# A nanobody interface on a Nostoc VapC family toxin

A tryptophan at the very end of the target chain is the most distinctive residue of this site, and the starting nanobody surrounds it with loop and framework side chains. The target is a VapC family toxin of a type II toxin-antitoxin system from an unclassified Nostoc, possibly one domain of the full protein. All structures and changes in binding described here come from computation, and none has been measured.

Target sequence: MIVDPLNDILLSPASYWEIAIKVSIGKYQIPGNFETWMEHQIQVNELEILPIKVAHAAVIVTLPFHHKDPFDRLLVAQALTEKIPIISVDAALDNYPVTRYW

Starting nanobody: QVQLVESGGGSVQAGGSLRLSCVASGDTLRILFMGWFRQAPGKEREGVAALSVNLGTTYYADSVKGRFTVSLDNAKNTVYLQMNSLKPEDTALYYCAALVNTAEDPKDRNLEMYWGQGTQVTVSA

Here is the predicted structure of the unmutated complex.
């Protein structure tokens, strides 16, 4: 659950990895093949991929455990490193120095 | 500008269901996310559900997962909240919300939250 405040939405690989997991366990449904669907969504919505850098992973090493979900921890690390806000319904993320919408 | 109008609130007994609707109008092409917040008496407004307009992906507060479903009808610019297995703790004023990029220049970013007027949901024991 990451959205960049730029004109184009930045999509973390952590986000589409989490979507894939939800599909695999039946908690989210998509039309047809995941790879085709995801690539199409990236193309038509002009999403920009925010790659996972070593610098992002390095932040996780010292990141306090206000939240334990590894996907959310990576999204927070990317947001802190790149100085971008995060979109999340999880108010526990307010314990980090990130700007959170929702 | 974006205007949001909610409907579908009401009273129901615990275990019951309600469906909320929210019609968006105005500059709806700049909406990034739509969804729902709620505010119970004496509490802060809290996020309940969000839907990415671009991806169609949905996100829920832990307290409502498995019971509430958010969905979007793009043709009608309408977001829905299907609320099942309602509990007295779900009693609140429910607000439709939209996260919109209001910047005129594509190089700028100006994210703003737009709010509806709220619709009351009351769940009796």
């Amino acid at each position: 659950m990451i959205v960049d405040p730029l004109n184009d939405i930045l999509l973390s690989p952590a986000s589409y990895w989490e979507i894939a997991i939800k599909v695999s366990i039946g908690k989210y449904q998509i039309p047809g093949n995941f790879e085709t669907w995801m690539e199409h969504q990236i193309q038509v919505n002009e999403l920009e991929i925010l790659p996972i850098k070593v610098a992002h992973a390095a932040v996780i090493v010292t990141l306090p455990f206000h939240h334990k979900d590894p996907f959310d921890r990576l999204l927070v690390a990317q947001a802190l490193t790149e100085k971008i806000p995060i979109i999340s319904v999880d108010a526990a993320l307010d314990n980090y120095p990130v700007t959170r919408y929702w | 500008q974006v205007q949001l109008v909610e409907s579908g609130g009401g009273s129901v007994q615990a275990g019951g269901s309600l469906r909320l609707s929210c019609v968006a109008s105005g500059d709806t092409l700049r909406i990034l996310f739509m969804g729902w917040f709620r505010q119970a008496p004496g509490k802060e407004r809290e996020g309940v559900a969000a839907l990415s307009v671009n991806l169609g992906t949905t996100y829920y507060a832990d307290s409502v997962k498995g019971r509430f479903t958010v969905s979007l009808d793009n043709a009608k610019n309408t977001v829905y909240l299907q609320m099942n297995s309602l509990k007295p703790e779900d009693t609140a004023l429910y607000y439709c919300a939209a996260l919109v990029n209001t910047a005129e220049d594509p190089k700028d970013r100006n994210l703003e939250m737009y709010w509806g007027q709220g619709t009351q949901v009351t769940v009796s024991a």

Numbering is sequential along each chain and follows no antibody scheme. Every mutation is in the nanobody, and each design is built from and compared with the current lead, initially the starting sequence.

## The terminal tryptophan and the CDR2 edge

Ala97→Ser, at the base of CDR3, leaves predicted affinity essentially unchanged. Both residues rest against the target's Trp102, so a small hydroxyl seems to fit without adding anything. The starting sequence remains the current lead.

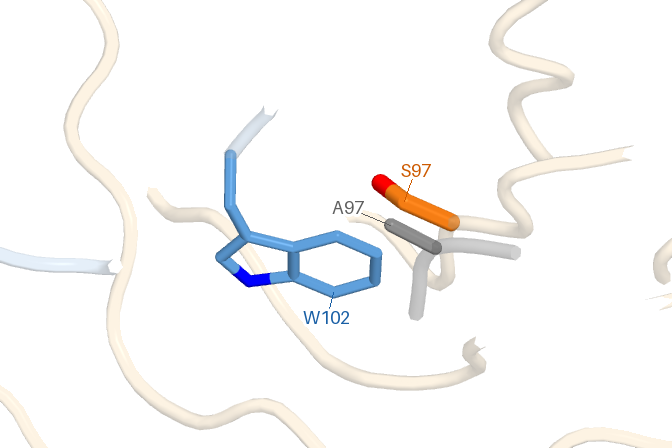
Ala97→Ser beside the target's Trp102, with the old side chain in gray, the new one in orange and target residues in blue. Each close-up shows one of several predicted models, with close polar atoms joined by dashes; the text goes by what most predictions agree on, which may be fewer bonds.

Thr57→Asp in CDR2 is also predicted to have little effect on binding. Threonine touches the target's Ile19 and Tyr28 and makes a backbone hydrogen bond to the latter. Aspartate keeps Ile19 but trades Tyr28 for a salt bridge to the target's Lys22, while the binder's Leu55 picks up a backbone bond to Tyr28. Gains and losses appear to cancel, and the mutation is not kept.

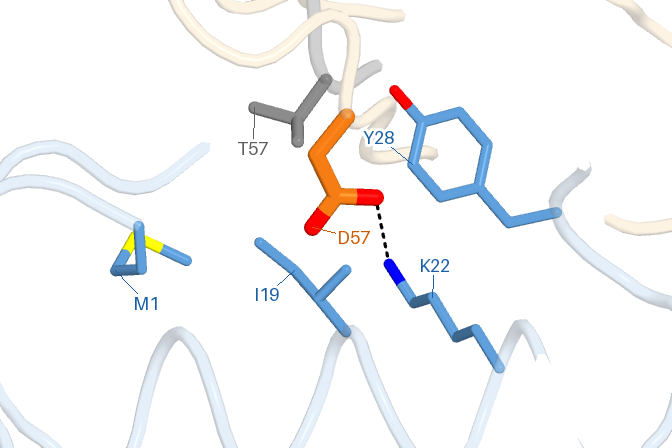
Thr57→Asp with the target's Met1, Ile19, Lys22 and Tyr28.

Combining Leu99→Thr and Asp108→Ser in CDR3 is predicted to diminish binding sharply. Leu99 lies against the target's strand residues Ile87 and Tyr101, whereas Asp108 only grazes its Asn7. The mutant cannot be placed reliably on the target. A shorter, more polar residue at 99 is a plausible cause, although the two mutations cannot be separated here.

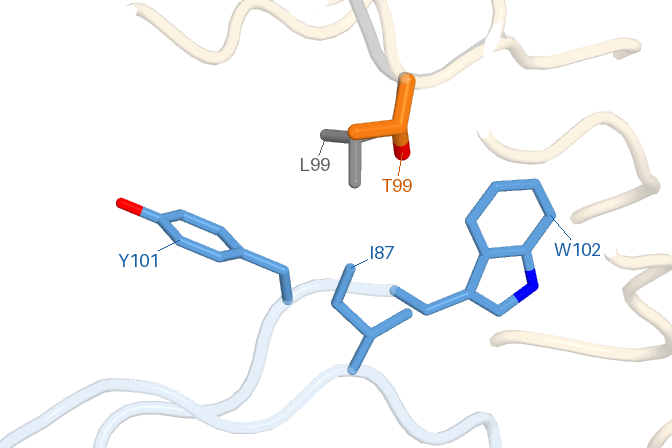
Leu99→Thr with the target's Ile87, Tyr101 and Trp102.

With Leu99→Ile alone, predicted affinity holds steady. Isoleucine retains the target's Ile87 and touches Trp102 in place of Tyr101. This patch apparently accepts either shape of a medium-sized aliphatic side chain, and the current lead keeps leucine.

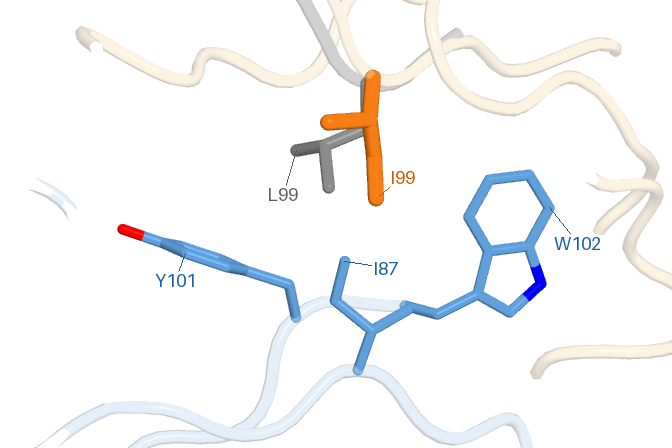
Leu99→Ile with the target's Ile87, Tyr101 and Trp102.

Gly35→Asn in CDR1, together with Thr57→Pro, is predicted to weaken binding greatly. No dependable complex emerges. Asparagine adds bulk where glycine just reaches the target's Trp102, and proline removes a backbone NH and stiffens CDR2 where threonine bonds to the target's Tyr28. Either could be responsible.

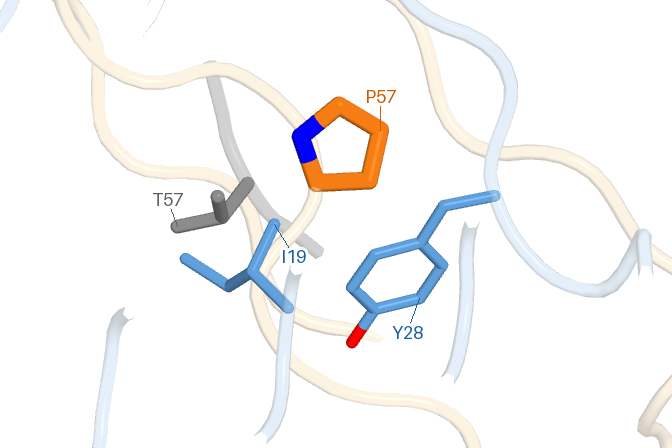
Thr57→Pro with the target's Ile19 and Tyr28.

## The helical face and the strand patch

The CDR2 pair Asn54→Val and Leu55→Phe is predicted to strengthen binding. Valine stays against the target's Asn45, though the backbone hydrogen bond made there by asparagine is lost. Leucine reaches the target's Gln41 and Leu47; phenylalanine keeps these, adds Leu11, Ile19, Trp37 and Met38, and makes a backbone bond to Tyr28. The ring seems to fill a largely hydrophobic pocket more completely, but the gain belongs to the pair. This design becomes the current lead.

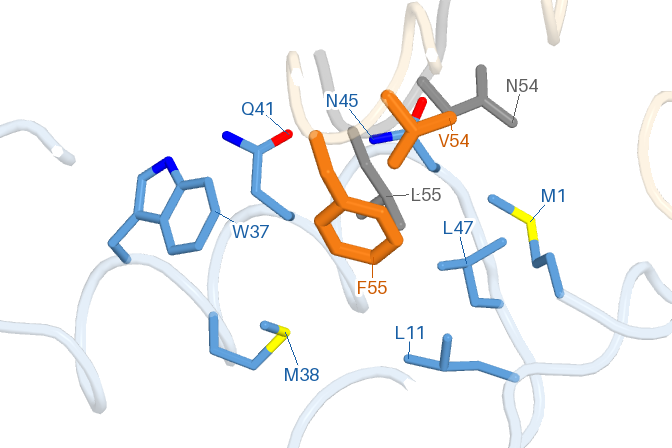
Leu55→Phe and Asn54→Val with the target's Met1, Leu11, Trp37, Met38, Gln41, Asn45 and Leu47.

Predicted affinity falls steeply with Gly35→Phe. Glycine sits at the fringe of the target's Trp102, and the mutant finds no convincing binding position. There is probably no room for a ring between the nanobody's surface and the tryptophan.

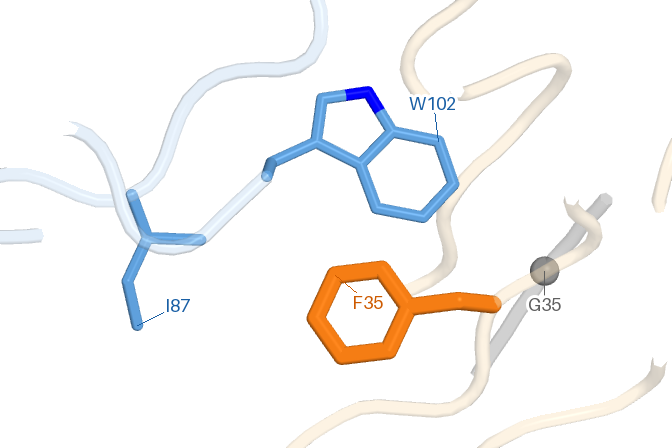
Gly35→Phe with the target's Ile87 and Trp102.

Phe55→Tyr with Leu111→Ile in CDR3 is predicted to weaken binding severely, and the modelled arrangement becomes uncertain. Tyrosine would bring a hydroxyl into the pocket around the target's Trp37 and Met38. Isoleucine moves the branch point of a side chain that leans on the target's Tyr101. The share of each in the loss is unresolved.

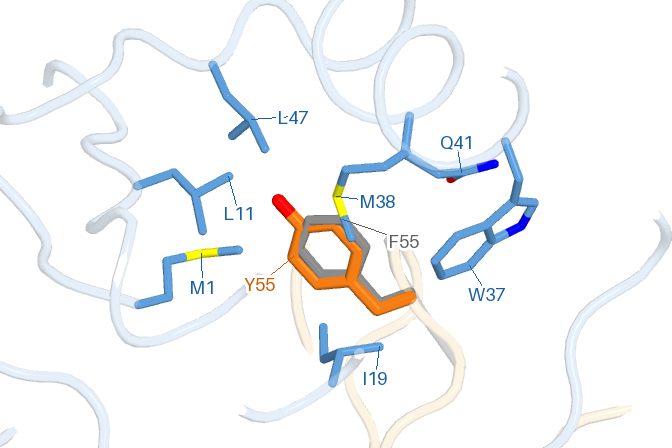
Phe55→Tyr with the target's Met1, Leu11, Ile19, Trp37, Met38, Gln41 and Leu47.

Leu99→Asn brings a large fall in predicted affinity, with no trustworthy pose. Asparagine is close to leucine in size but sets a polar amide against the target's Ile87 and Tyr101. Since isoleucine is tolerated, hydrophobic character is the likely requirement.

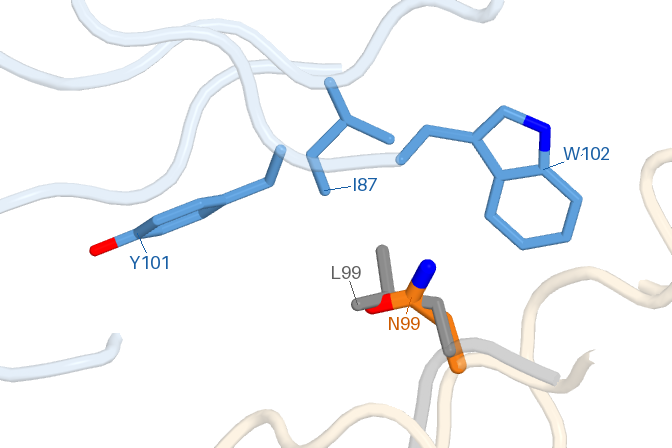
Leu99→Asn with the target's Ile87, Tyr101 and Trp102.

Phe55→Asp is likewise predicted to diminish binding greatly, leaving the complex poorly defined. It removes the ring from among the target's Leu11, Ile19, Trp37 and Met38 and substitutes a charge that would be costly to bury there. The current lead retains Phe55.

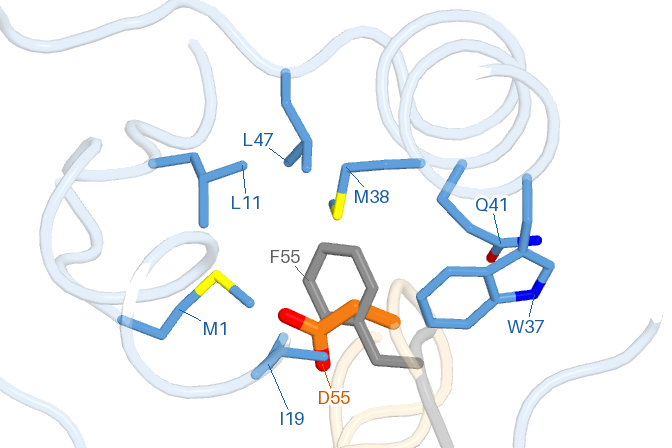
Phe55→Asp with the target's Met1, Leu11, Ile19, Trp37, Met38, Gln41 and Leu47.

## The interface rim and the central contacts

The CDR3 charge reversal Glu112→Lys makes no appreciable difference to predicted affinity, and neither residue engages the target consistently. Elsewhere, the binder's Ala50, Val54 and Leu99 gain contact with the target's Val89, Met1 and Trp102, respectively. The binder's Ala49 loses its backbone bond to Trp102, and Phe55 loses the target's Leu47. The mutation is not carried forward.

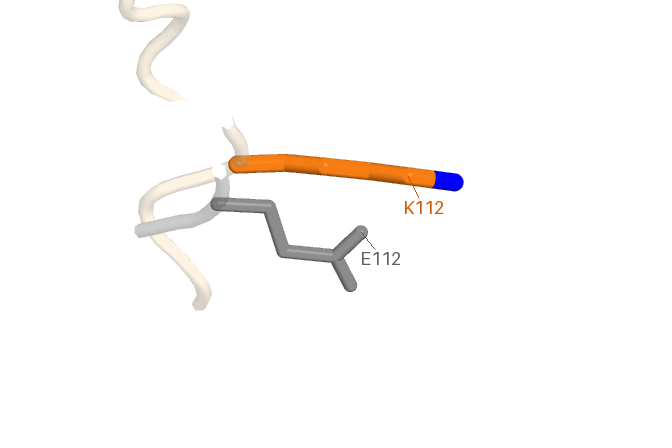
Glu112→Lys, with no target residue close enough to be drawn.

Predicted affinity rises with Ser52→Asn in CDR2 and Ala103→Gly in CDR3. Neither original residue has a stable target contact; asparagine merely brushes the target's Met1, and glycine remains free. The binder's Phe33 now reaches the target's Val89, Leu99 reaches Trp102, and Arg109 forms a salt bridge with Glu46. The binder's Ala49 gives up its bond to Trp102, and Thr57 leaves the target's Ile19. Local contacts do not explain the gain, which may reflect a resettling of the loops. Both mutations enter the current lead.

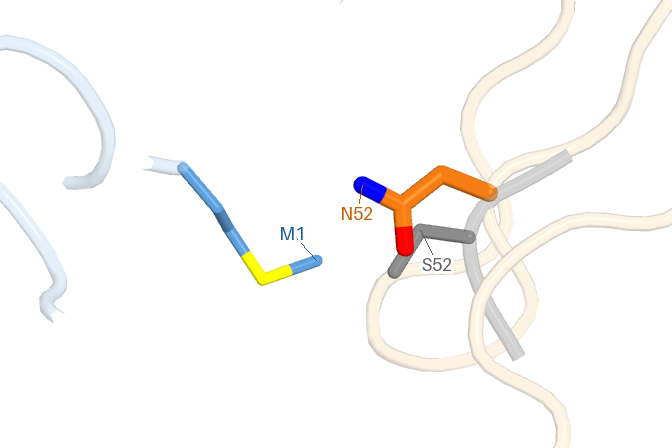
Ser52→Asn beside the target's Met1.

Phe33→Pro in CDR1 with Ala50→Asp in CDR2 is predicted to weaken binding markedly. Phenylalanine spans the target's Ile87, Val89 and Trp102, of which proline keeps only Trp102. Aspartate preserves alanine's contact with Trp102, hydrogen bonds to it and touches Val89. The binder's Tyr59 also gains a hydrogen bond to the target's Asp90, while Leu111 loses Ile87. The new polar bonds apparently cannot offset the missing ring, the charge on a nonpolar patch, or both.

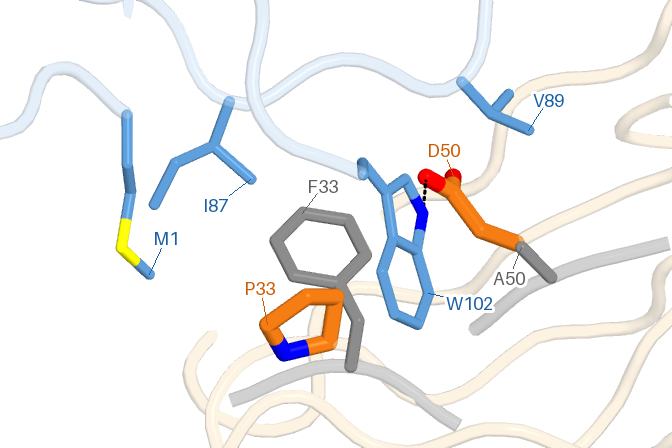
Phe33→Pro and Ala50→Asp with the target's Met1, Ile87, Val89 and Trp102.

Val54→Asn with Phe55→Tyr lowers predicted affinity substantially. Valine touches the target's Met1 and Asn45, whereas asparagine scarcely reaches Asn45. Tyrosine lies against the target's Leu47 alone, without phenylalanine's pocket contacts or its backbone bond to Tyr28. The binder's Arg109 salt bridge is lost too. Both designs containing Tyr55 fare badly, suggesting that the pocket disfavors the hydroxyl, though each carries another mutation.

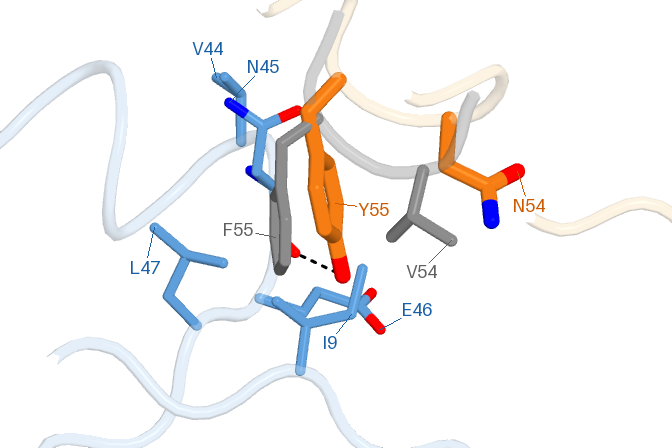
Phe55→Tyr and Val54→Asn, with the old binder laid onto the new pose, near the target's Ile9, Val44, Asn45, Glu46 and Leu47.

Arg30→Ser in CDR1 plus Leu99→Trp is predicted to diminish binding drastically, and no reliable pose results. Serine cannot maintain arginine's salt bridge to the target's Glu46. Tryptophan is hydrophobic, but may be too large for leucine's place among the target's Ile87, Tyr101 and Trp102. Neither effect is isolated.

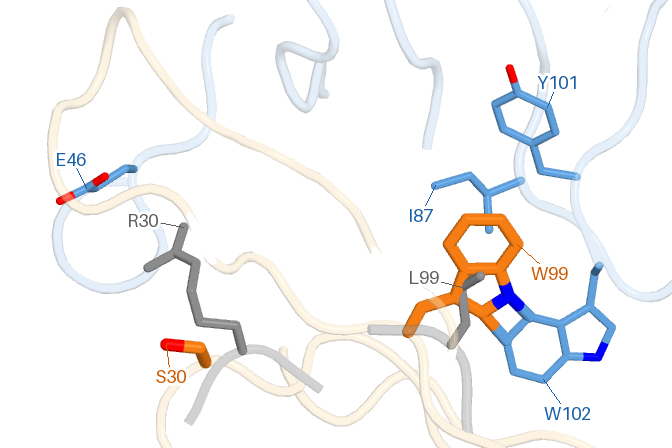
Leu99→Trp and Arg30→Ser with the target's Glu46, Ile87, Tyr101 and Trp102.

With Ala97→Ile, predicted affinity falls a long way. Both side chains make only marginal contact with the target's Trp102 here, and the binder's Phe33 loses the target's Val89. These changes do little to explain so large a loss. Given the earlier tolerance of serine, the branched side chain may crowd neighboring binder residues. The current lead keeps alanine.

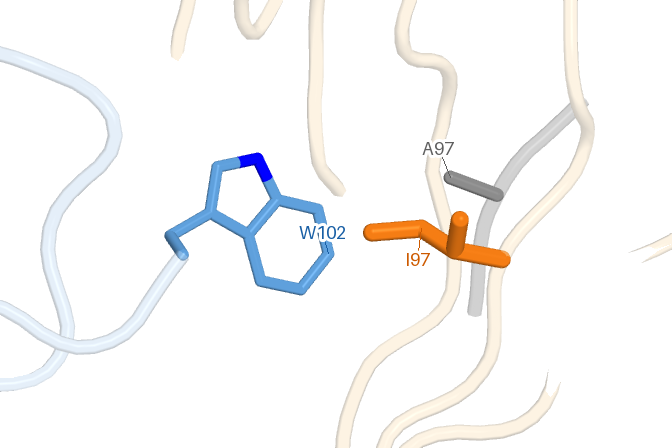
Ala97→Ile beside the target's Trp102.

## CDR3 and the target's N-terminal segment

Arg109→Ser is predicted to boost binding. Arginine's salt bridge to the target's Glu46 gives way to hydrogen bonds with the backbone of its Asn7, made through both the main chain and the hydroxyl of serine. A short side chain probably lets CDR3 settle against this strand, which seems worth more than a charge pair on a long, flexible arm. The design becomes the current lead.

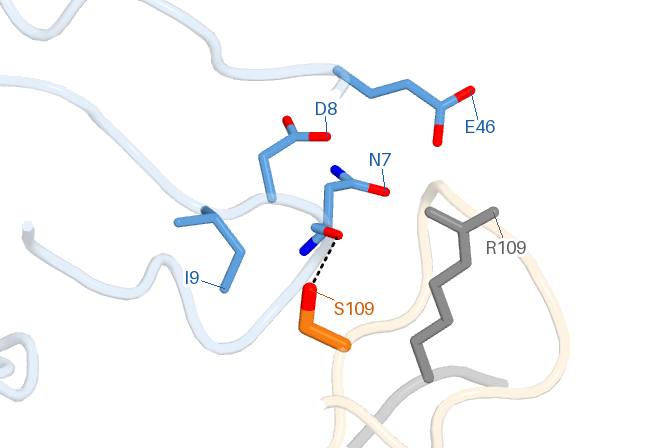
Arg109→Ser with the target's Asn7, Asp8, Ile9 and Glu46.

Asp105→Asn leaves predicted binding about where it stands. Neither residue makes a lasting contact with the target, so the charge at this CDR3 position appears to matter little. Aspartate is retained.

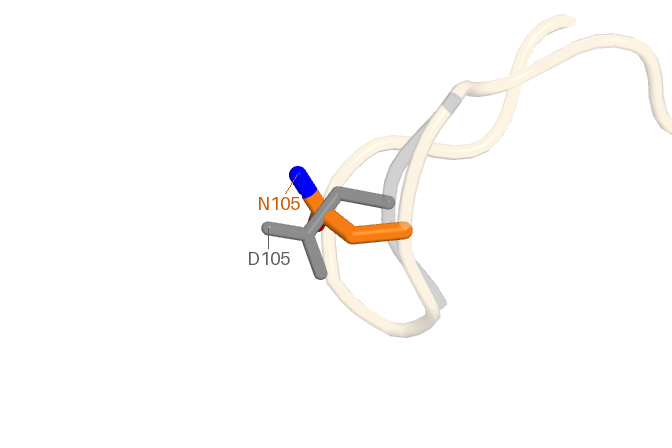
Asp105→Asn, with no target residue close enough to be drawn.

Gly35→Thr with Ser109→Thr is predicted to weaken binding considerably. Thr109 preserves serine's hydrogen bonds and adds side-chain contact with the target's Asn7 and Ile9. Thr35 presses on the target's Trp102, which glycine only skims, and the binder's Ala50 shifts from Trp102 to Val89. The binder's Phe33 loses the target's Val89, and Leu99 loses Tyr101. Crowding at 35 would fit the other substitutions there, but a contribution from Thr109 cannot be excluded.

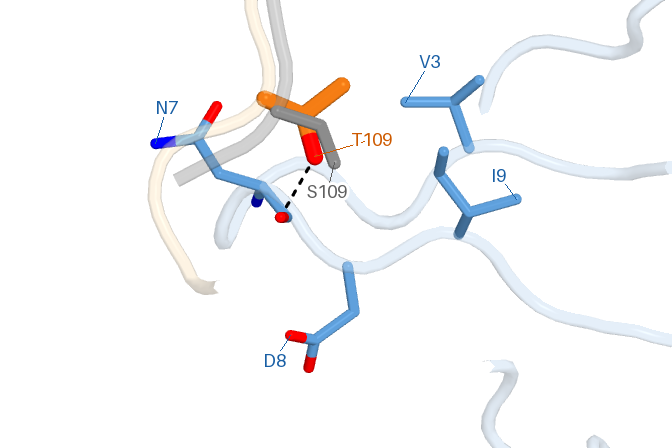
Ser109→Thr with the target's Val3, Asn7, Asp8 and Ile9.

## The complete interface

The best design overall carries Ser52→Asn, Asn54→Val, Leu55→Phe, Ala103→Gly and Arg109→Ser. Its predicted affinity is far above that of the starting nanobody, and its interface is modelled with confidence.

Final nanobody: QVQLVESGGGSVQAGGSLRLSCVASGDTLRILFMGWFRQAPGKEREGVAALNVVFGTTYYADSVKGRFTVSLDNAKNTVYLQMNSLKPEDTALYYCAALVNTGEDPKDSNLEMYWGQGTQVTVSA

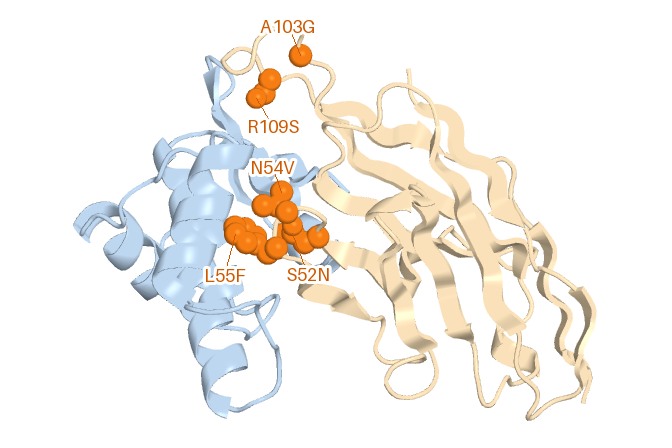
The whole final complex, with the target in pale blue, the binder in pale orange and side chains that differ from the start as orange spheres.

The predictions favor a binder that covers two hydrophobic regions. Around the target's Trp102, Ile87, Val89 and Tyr101, the binder supplies an aromatic ring at 33 and a medium aliphatic residue, leucine or isoleucine, at 99, supported by Phe37, Ala50, Tyr59, Leu111 and Met113. Nearby positions appear to need small residues: glycine at 35, and alanine or serine at 97. In the pocket formed by the target's Leu11, Ile19, Trp37, Met38, Gln41 and Leu47, the preferred occupant is phenylalanine at 55, accompanied by Val54.

Along the edge, the predictions favor a short hydrogen-bonding residue, serine, at 109. In the final model, the binder's Asp108 joins it in pairing with the backbone of the target's Asn7, while Lys107 forms a salt bridge with the target's Glu48.

The changes to avoid are bulk at 35 or 97, a polar residue at 99 and a negative charge at 55. Tyrosine at 55, tryptophan at 99, proline at 33 or 57 and aspartate at 50 are also suspect, although they appear only in paired mutations. Altering the charge at 57, 105 or 112 brings no predicted benefit.